Target: Act minimal PKS acyl carrier protein, from Actinomycetes

Target sequence: MSTLDMPRLKEIMRATADEDTDVDWEGDLLDQPFTDMGFDSLAVLEIATSIQQRFGLVMPDEVVAELTTPRSVIDYVNAHRPATA

Starting nanobody, numbered sequentially along its chain: QVQLQESGGGLVQAGGSLRLSCKASGITFTIGLMTWYRQAPGKERELVALIFDSGNKYTVDSVKGRFTISRDNVQNTVYLEMNNLKPEDTAVYYCNAYVSEEDRNYWGQGTQVTVSS

The predicted pose of the binder on its target:
Amino acid sequence: MSTLDMPRLKEIMRATADEDTDVDWEGDLLDQPFTDMGFDSLAVLEIATSIQQRFGLVMPDEVVAELTTPRSVIDYVNAHRPATA
Amino acid sequence: QVQLQESGGGLVQAGGSLRLSCKASGITFTIGLMTWYRQAPGKERELVALIFDSGNKYTVDSVKGRFTISRDNVQNTVYLEMNNLKPEDTAVYYCNAYVSEEDRNYWGQGTQVTVSS
């Protein structure tokens, strides 16, 4: 129901991050590809799974493959989140 | 003033083709995502295809290979090329533009597509 924003997405990304990630958490990450930050495809799937559970929306694997940046994730989620009346 | 204008709907025989267009005007920010939805009688509205401002796109399995989404970022227009149309494609087709900076969806009024057998 709430909007996904960068702070909330960073929390999810932190939970997935490991020693191989190289993230400037204080910087502007919106347009940085996940792969440039060291998140592999499995990590992105984990991020997507957490989001699907939190927002109650479906993200087909083919859509997840097209979510290459934090901006794309935020845009997809906010465009498709269930309406609250 | 933001407006979405769909066009290209109508009546077509099975096996035919239509090209839907949706022009977004009055928007001064990036449209991060443009999406086509449809709603058939007695059914819930469903996603058909979407395209990001990057050009990355997704089309649902039921229309994959028959429908193609594209967009013109300069004109803020999204297109849906619909080929080999079937009676089950009959629905009102809705255009949606999500504007990232506003965190807001804009909807068109819909265009009727009717596919006769």

All structures and effects described here are computed predictions, judged at the binding interface, rather than measurements.

## Step 1

Do the binder replacements p.Asp103Arg and p.Asn105Leu reduce its hold on the target?

Prediction: No, the hold is about the same, so the starting nanobody remains the working design.

In CDR3, Asp103 hydrogen-bonds to target Thr3 and forms a salt bridge with target Arg81; arginine does neither. Leu105 rests against target Ala79, which asparagine only grazes, while binder Leu47 leaves target His80. The gain may offset the losses, or these contacts may matter little.

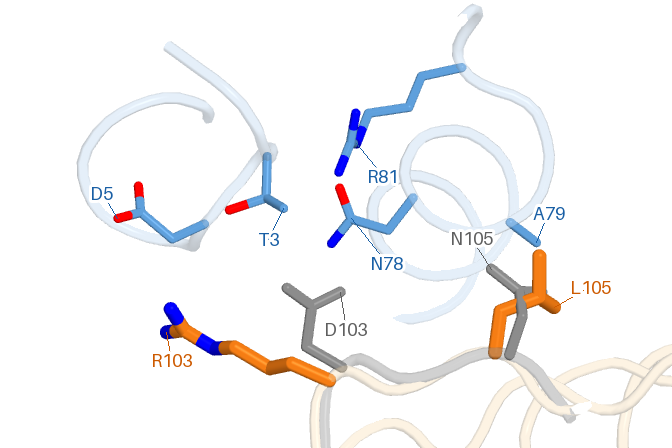
Positions of p.Asp103Arg and p.Asn105Leu near target Thr3, Ala79 and Arg81, with old side chains gray, new ones orange and target residues blue. Only one of the repeated predictions is pictured each time, with dashes for its possible hydrogen bonds; the text counts only contacts that most of the models share.

## Step 2

Could p.Gly32Ser weaken the interaction with the target?

Prediction: Unlikely; it should stay similar, and glycine remains.

Gly32 in CDR1 only brushes target Asp75. Serine packs against it, though binder Leu47 loses target His80. A small side chain apparently fits without adding much.

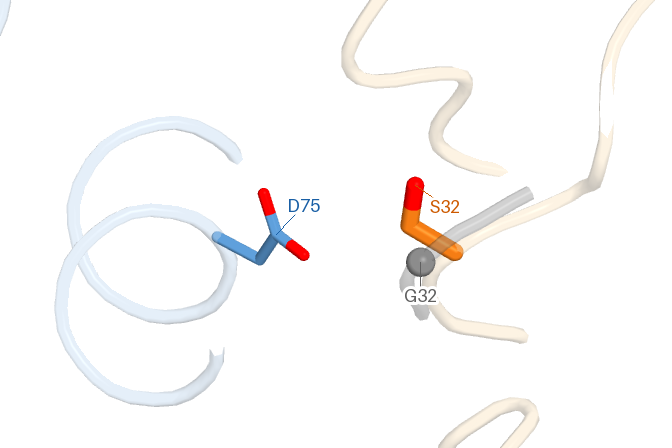
The replacement p.Gly32Ser beside target Asp75.

## Step 3

With p.Asn105Ile in the binder, would the complex be more or less stable?

Prediction: Less stable, so asparagine stays.

Like leucine earlier, isoleucine turns a glancing contact with target Ala79 into packing. However, three binder contacts disappear: Leu47 with target His80, Lys64's salt bridge with target Glu62, and Asp103's hydrogen bond to target Thr3. Branching close to the backbone may shift CDR3 unfavorably.

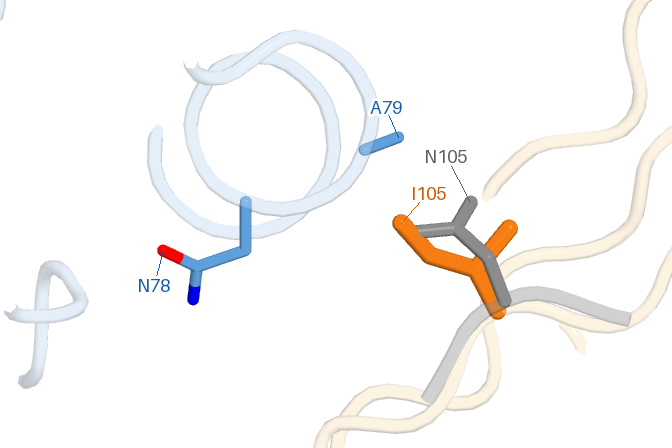
The replacement p.Asn105Ile near target Asn78 and Ala79.

## Step 4

What does p.Ser100Arg do to the interaction?

Prediction: It tightens the interaction, and Arg100 enters the working design.

Ser100 in CDR3 hydrogen-bonds to target Asp75. Arginine forms a salt bridge there and lies against target Arg71, while binder Asn105 gains a hydrogen bond to the target's Ala79 backbone. These gains seem to outweigh the like charge of Arg71 and the lost contacts of binder Leu47, Tyr98 and Asp103 with target His80, Asn78 and Thr3, respectively, though Tyr98 keeps its packing.

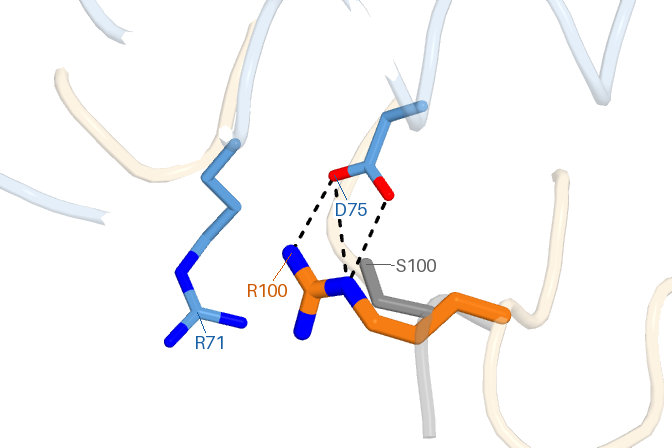
The replacement p.Ser100Arg with target Arg71 and Asp75.

## Step 5

Does p.Gly32Asn leave binding better or worse than in the working design?

Prediction: Much worse, and it is dropped.

Asparagine, like glycine, merely skims target Asp75. Elsewhere, binder Asn56 and Asn105 lose hydrogen bonds to target Thr68 and the Ala79 backbone. Since serine is tolerated, this position may have room only for small residues.

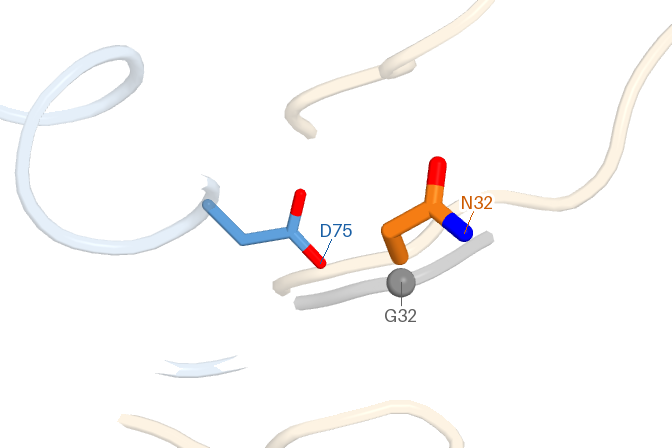
The replacement p.Gly32Asn beside target Asp75.

## Step 6

True or false: does the variant with p.Asn56Ser and p.Tyr58Lys bind less tightly than the working design?

Prediction: True, far less tightly; neither replacement is kept.

In CDR2, Asn56 packs against target Glu66 and hydrogen-bonds to its backbone and to target Thr68. Serine manages only a hydrogen bond to Glu66. Tyr58 covers target Glu62 and Val63, whereas lysine lies along Glu62 and Glu66 without a salt bridge. Binder Leu50 picks up Val63, but that seems a poor exchange for the ring and the amide.

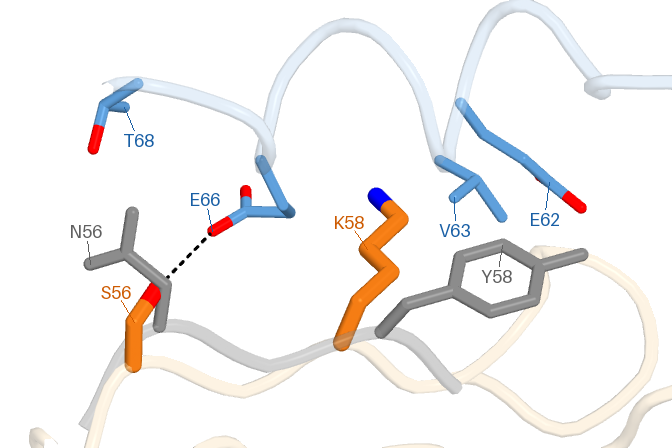
The replacements p.Asn56Ser and p.Tyr58Lys near target Glu62, Val63, Glu66 and Thr68.

## Step 7

Does p.Arg100Asn reduce the binder's hold?

Prediction: Yes, the hold is reduced, so arginine stays.

Short, neutral asparagine gives up the salt bridge to target Asp75 and the packing against target Arg71, and only grazes target Ile74, Asp75 and Asn78. Reach and positive charge both appear useful here.

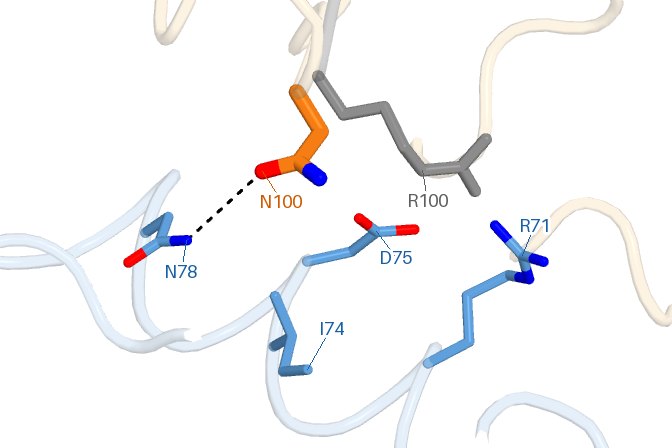
The replacement p.Arg100Asn among target Arg71, Ile74, Asp75 and Asn78.

## Step 8

Could p.Phe52Tyr with p.Asn56Leu weaken the interaction?

Prediction: Yes, it likely weakens it greatly, and both are discarded.

Phe52 in CDR2 nestles against target Leu67, Ser72 and Tyr76; tyrosine retains only Leu67. Leu56 still touches target Glu66, but its hydrocarbon side chain cannot make asparagine's hydrogen bonds. Either loss could be responsible.

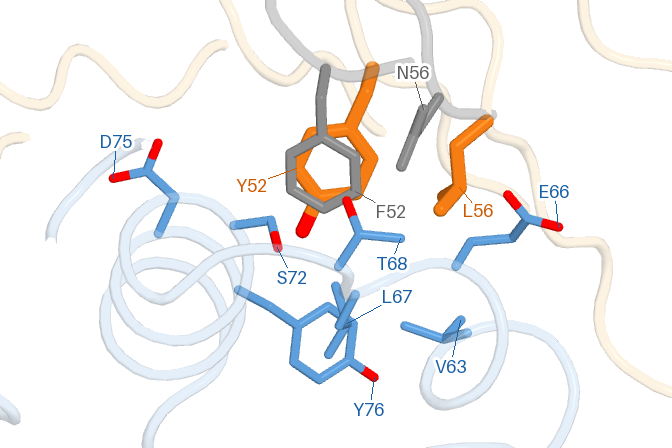
The replacements p.Phe52Tyr and p.Asn56Leu near target Glu66, Leu67, Thr68, Ser72 and Tyr76.

## Step 9

With p.Asn56Arg and p.Asp103Asn, would the complex be more or less stable?

Prediction: Much less stable; the working design stands.

The pair removes the amide that bonds to target Glu66 and Thr68, along with the charge that pairs with target Arg81. No reliable binding arrangement emerges, so the new contacts are unknown.

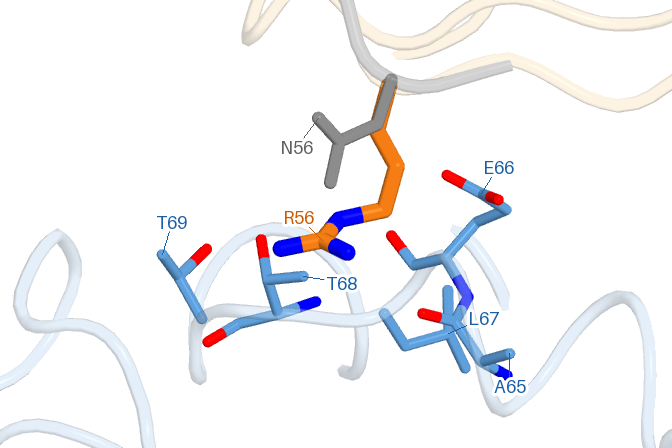
The replacement p.Asn56Arg, overlaid on the earlier design's pose, near target Glu66, Leu67 and Thr68.

## Step 10

What does p.Phe52Leu do to the interaction?

Prediction: Nothing notable; the interaction holds, and phenylalanine remains.

Leucine keeps target Leu67 and Ser72 but misses Tyr76, and binder Asn56 loses its bond to target Thr68. The site seems to need a nonpolar side chain more than an aromatic one.

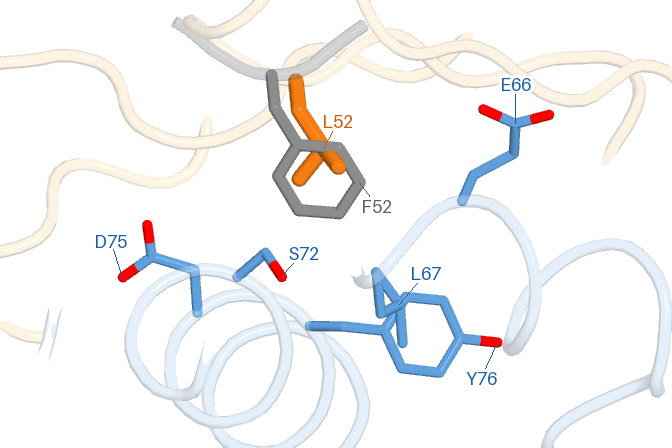
The replacement p.Phe52Leu facing target Leu67, Ser72 and Tyr76.

## Step 11

Do p.Tyr98Thr and p.Asp103Glu leave binding better or worse?

Prediction: Much worse, so neither is adopted.

Tyr98 in CDR3 spreads across Asp75, Asn78 and Ala79 on a target helix, a span that threonine is probably too small to cover. Glutamate keeps the charge facing target Arg81 but extends it farther. The variant finds no dependable placement, and the two effects cannot be separated.

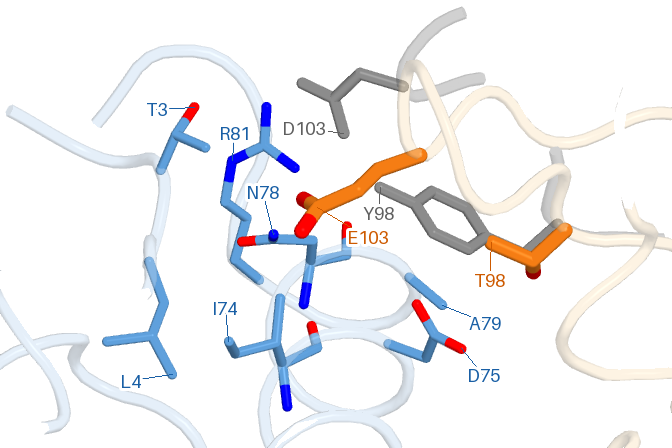
The replacements p.Tyr98Thr and p.Asp103Glu, overlaid on the earlier design's pose, near target Asp75, Asn78, Ala79 and Arg81.

## Step 12

True or false: does the variant with p.Tyr58Trp and p.Tyr98Met bind less tightly?

Prediction: True, far less tightly; both tyrosines stay.

Bulkier tryptophan replaces the ring on target Glu62 and Val63, and flexible methionine replaces the ring on target Asp75, Asn78 and Ala79. Either could spoil the fit, but the modelled arrangement is too uncertain to say which.

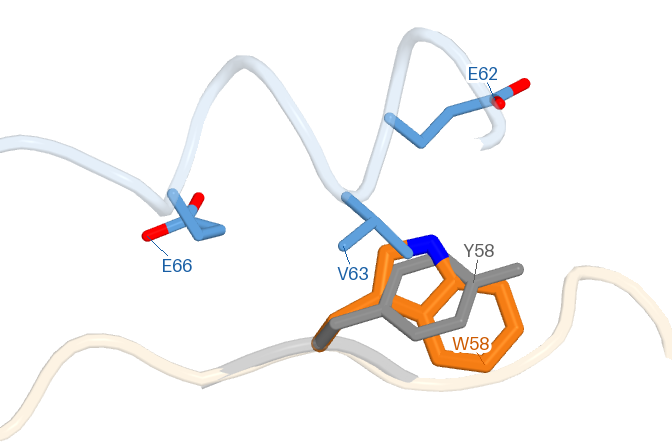
The replacement p.Tyr58Trp, overlaid on the earlier design's pose, near target Glu62, Val63 and Glu66.

## Step 13

Does p.Asn56Arg alone reduce the binder's hold?

Prediction: Yes, the hold is reduced, and asparagine stays.

Arginine forms a salt bridge with target Glu66 and packs against it and Thr68. Binder Leu33, Tyr58 and Asp103 also gain contacts with target His80, Pro60 and Thr3, respectively. Yet asparagine's hydrogen bonds to the Glu66 backbone and Thr68 are gone, and their close fit may be worth more than an exposed charge pair. The milder drop than in step 9 suggests that p.Asp103Asn adds harm in that combination.

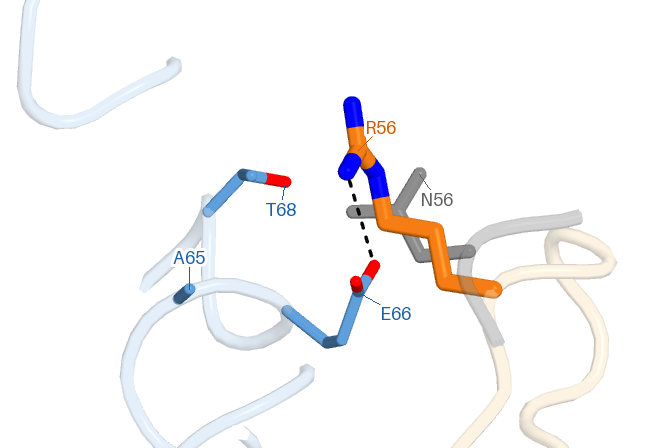
The replacement p.Asn56Arg beside target Glu66 and Thr68.

## Step 14

Could p.Met34Phe with p.Lys57Arg weaken the interaction?

Prediction: Unlikely; the pair should strengthen it, and both join the working design.

Position 34 in CDR1 makes no lasting target contact with either residue, and position 57 in CDR2 only brushes target Glu66 before and after. Binder Asp103 regains its hydrogen bond to target Thr3. The contacts explain little, though one or both replacements may help shape the loops.

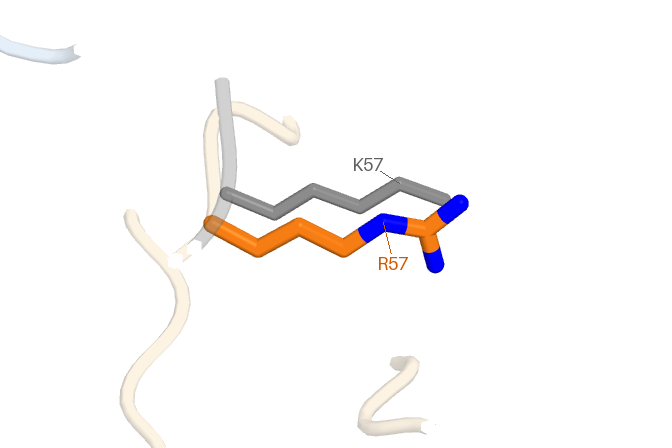
The replacement p.Lys57Arg, with no target residue near enough to be drawn.

## Step 15

With p.Phe52Asp and p.Asn56Ile, would the complex be more or less stable?

Prediction: Much less stable, and both are dropped.

Aspartate puts a charge where phenylalanine meets target Leu67, Ser72 and Tyr76, and burying charge is usually costly. Isoleucine removes the amide that bonds to target Glu66 and Thr68. Both are plausible causes, as no trustworthy complex forms in the model.

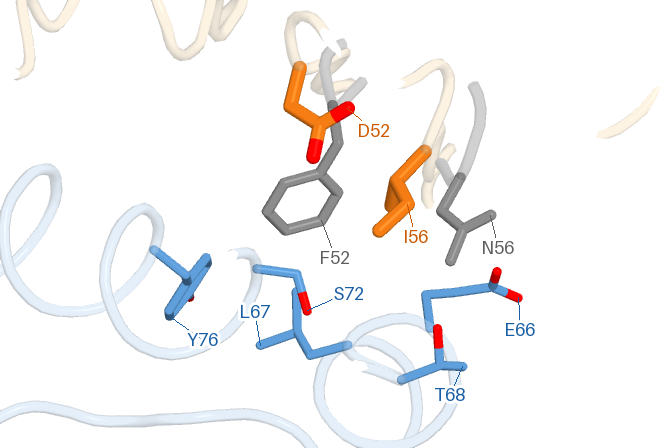
The replacements p.Phe52Asp and p.Asn56Ile near target Glu66, Leu67, Thr68, Ser72 and Tyr76.

## Step 16

What does p.Phe52Tyr alone do to the interaction?

Prediction: It loosens the interaction greatly, so phenylalanine stays.

Only a hydroxyl is added, yet the binder no longer settles convincingly on the target. Given that leucine is tolerated, the patch formed by target Leu67, Ser72 and Tyr76 probably lacks the room or a bonding partner for this polar tip.

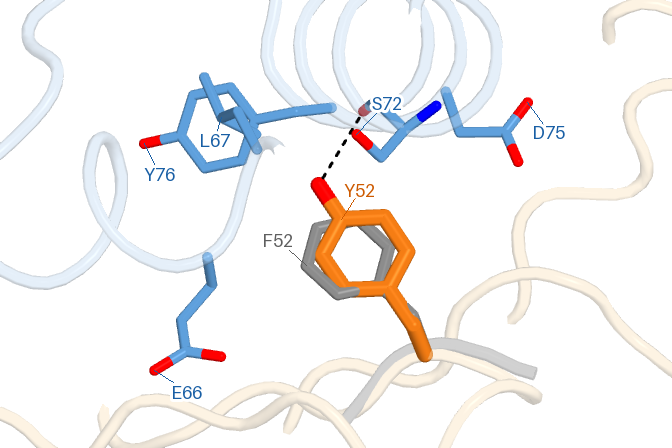
The replacement p.Phe52Tyr near target Leu67, Ser72 and Tyr76.

## Step 17

Do p.Asn56Arg and p.Asp103Asn, now alongside binder Phe34 and Arg57, leave binding better or worse?

Prediction: Much worse, and the pair is again set aside.

The binder docks differently. Arg56 bonds to the backbone of target Thr16 and forms salt bridges with target Asp18 and Glu46, while Asn103 bonds to the backbone of target Gly56. These contacts apparently cannot make up for the original ones with target Glu66, Thr68, Thr3 and Arg81.

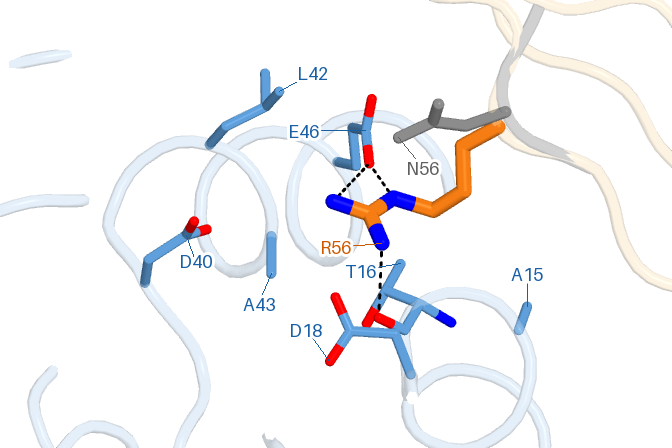
The replacement p.Asn56Arg, with the old binder overlaid on the new pose, near target Thr16, Asp18 and Glu46.

## Step 18

True or false: does the variant with p.Tyr98Phe and p.Arg100Tyr bind less tightly?

Prediction: True, it binds less tightly, and neither replacement is kept.

Phe98 preserves tyrosine's packing on target Asp75, Asn78 and Ala79. Tyr100 turns to target Leu30 and Ile74, abandoning the Asp75 salt bridge. Among other shifts, binder Glu101 pairs with target Arg71, while binder Phe52 and Asn56 lose target Tyr76 and Thr68. Step 7 makes the loss of arginine the likelier cause, though it is not isolated here.

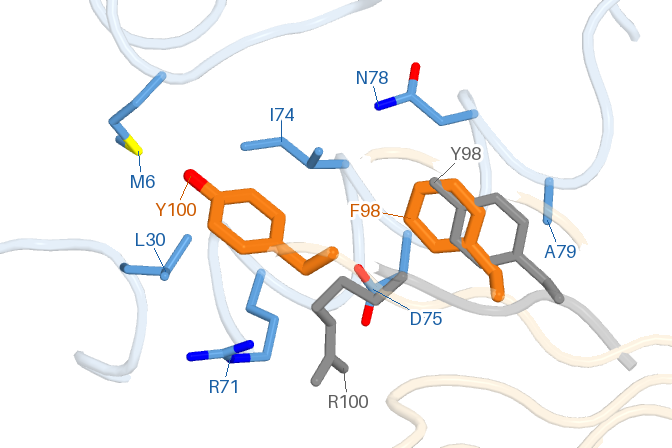
The replacements p.Tyr98Phe and p.Arg100Tyr among target Leu30, Arg71, Ile74, Asp75, Asn78 and Ala79.

## Step 19

Do p.Phe29Lys and p.Thr35Gln reduce the binder's hold?

Prediction: No, the hold becomes firmer, and both enter the working design.

In CDR1, Thr35 scarcely reaches target His80, whereas the longer glutamine hydrogen-bonds to it. Binder Leu33 loses its packing on target Tyr76. Position 29 has no persistent target contact either way. The new bond is a plausible reason, but Lys29 may contribute indirectly.

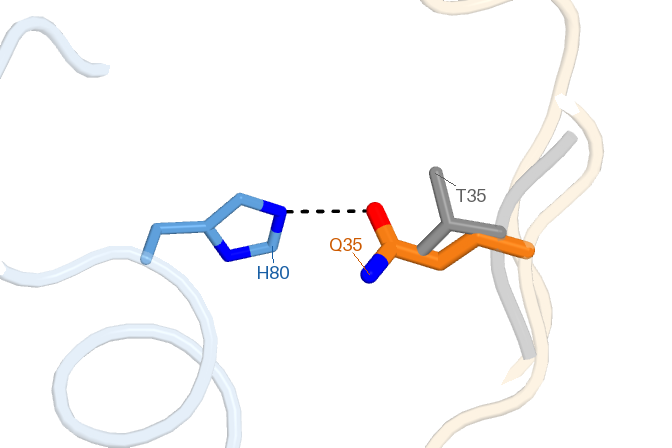
The replacement p.Thr35Gln with target His80.

## What the target favors

The best design carries p.Phe29Lys, p.Met34Phe, p.Thr35Gln, p.Lys57Arg and p.Ser100Arg. It is predicted to bind far better than the starting nanobody, with a confidently modelled interface.

Final sequence: QVQLQESGGGLVQAGGSLRLSCKASGITKTIGLFQWYRQAPGKERELVALIFDSGNRYTVDSVKGRFTISRDNVQNTVYLEMNNLKPEDTAVYYCNAYVREEDRNYWGQGTQVTVSS

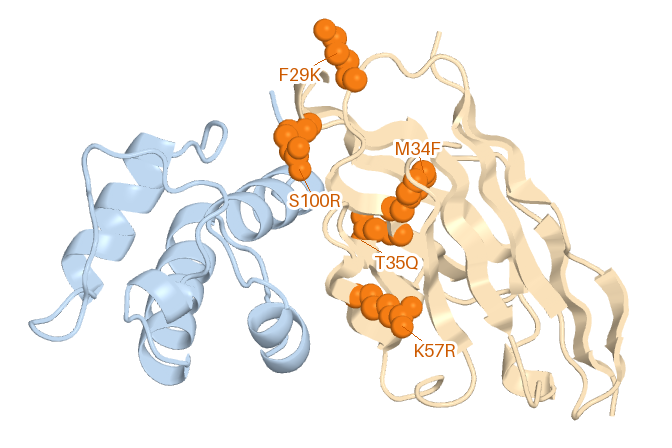
The whole final complex, with the target pale blue, the binder pale orange and side chains that differ from the start as orange spheres.

The predictions favor a nonpolar residue at binder position 52, phenylalanine or leucine, against target Leu67 and Ser72, with binder Leu50 covering target Tyr76. They favor asparagine at 56 for hydrogen bonds to the target's Glu66 backbone and Thr68, and arginine at 100 for its reach to target Asp75. Only that arginine improves predicted binding as a lone replacement.

With less certainty, because these positions change only in pairs, they favor tyrosine at 58 over target Glu62 and Val63, tyrosine at 98 along target Asp75, Asn78 and Ala79, glutamine at 35 for target His80, and aspartate at 103 for target Arg81.

They disfavor a polar tip at binder position 52, asparagine in place of a small residue at 32, isoleucine at 105, and trading away the amide at 56, even for a salt bridge.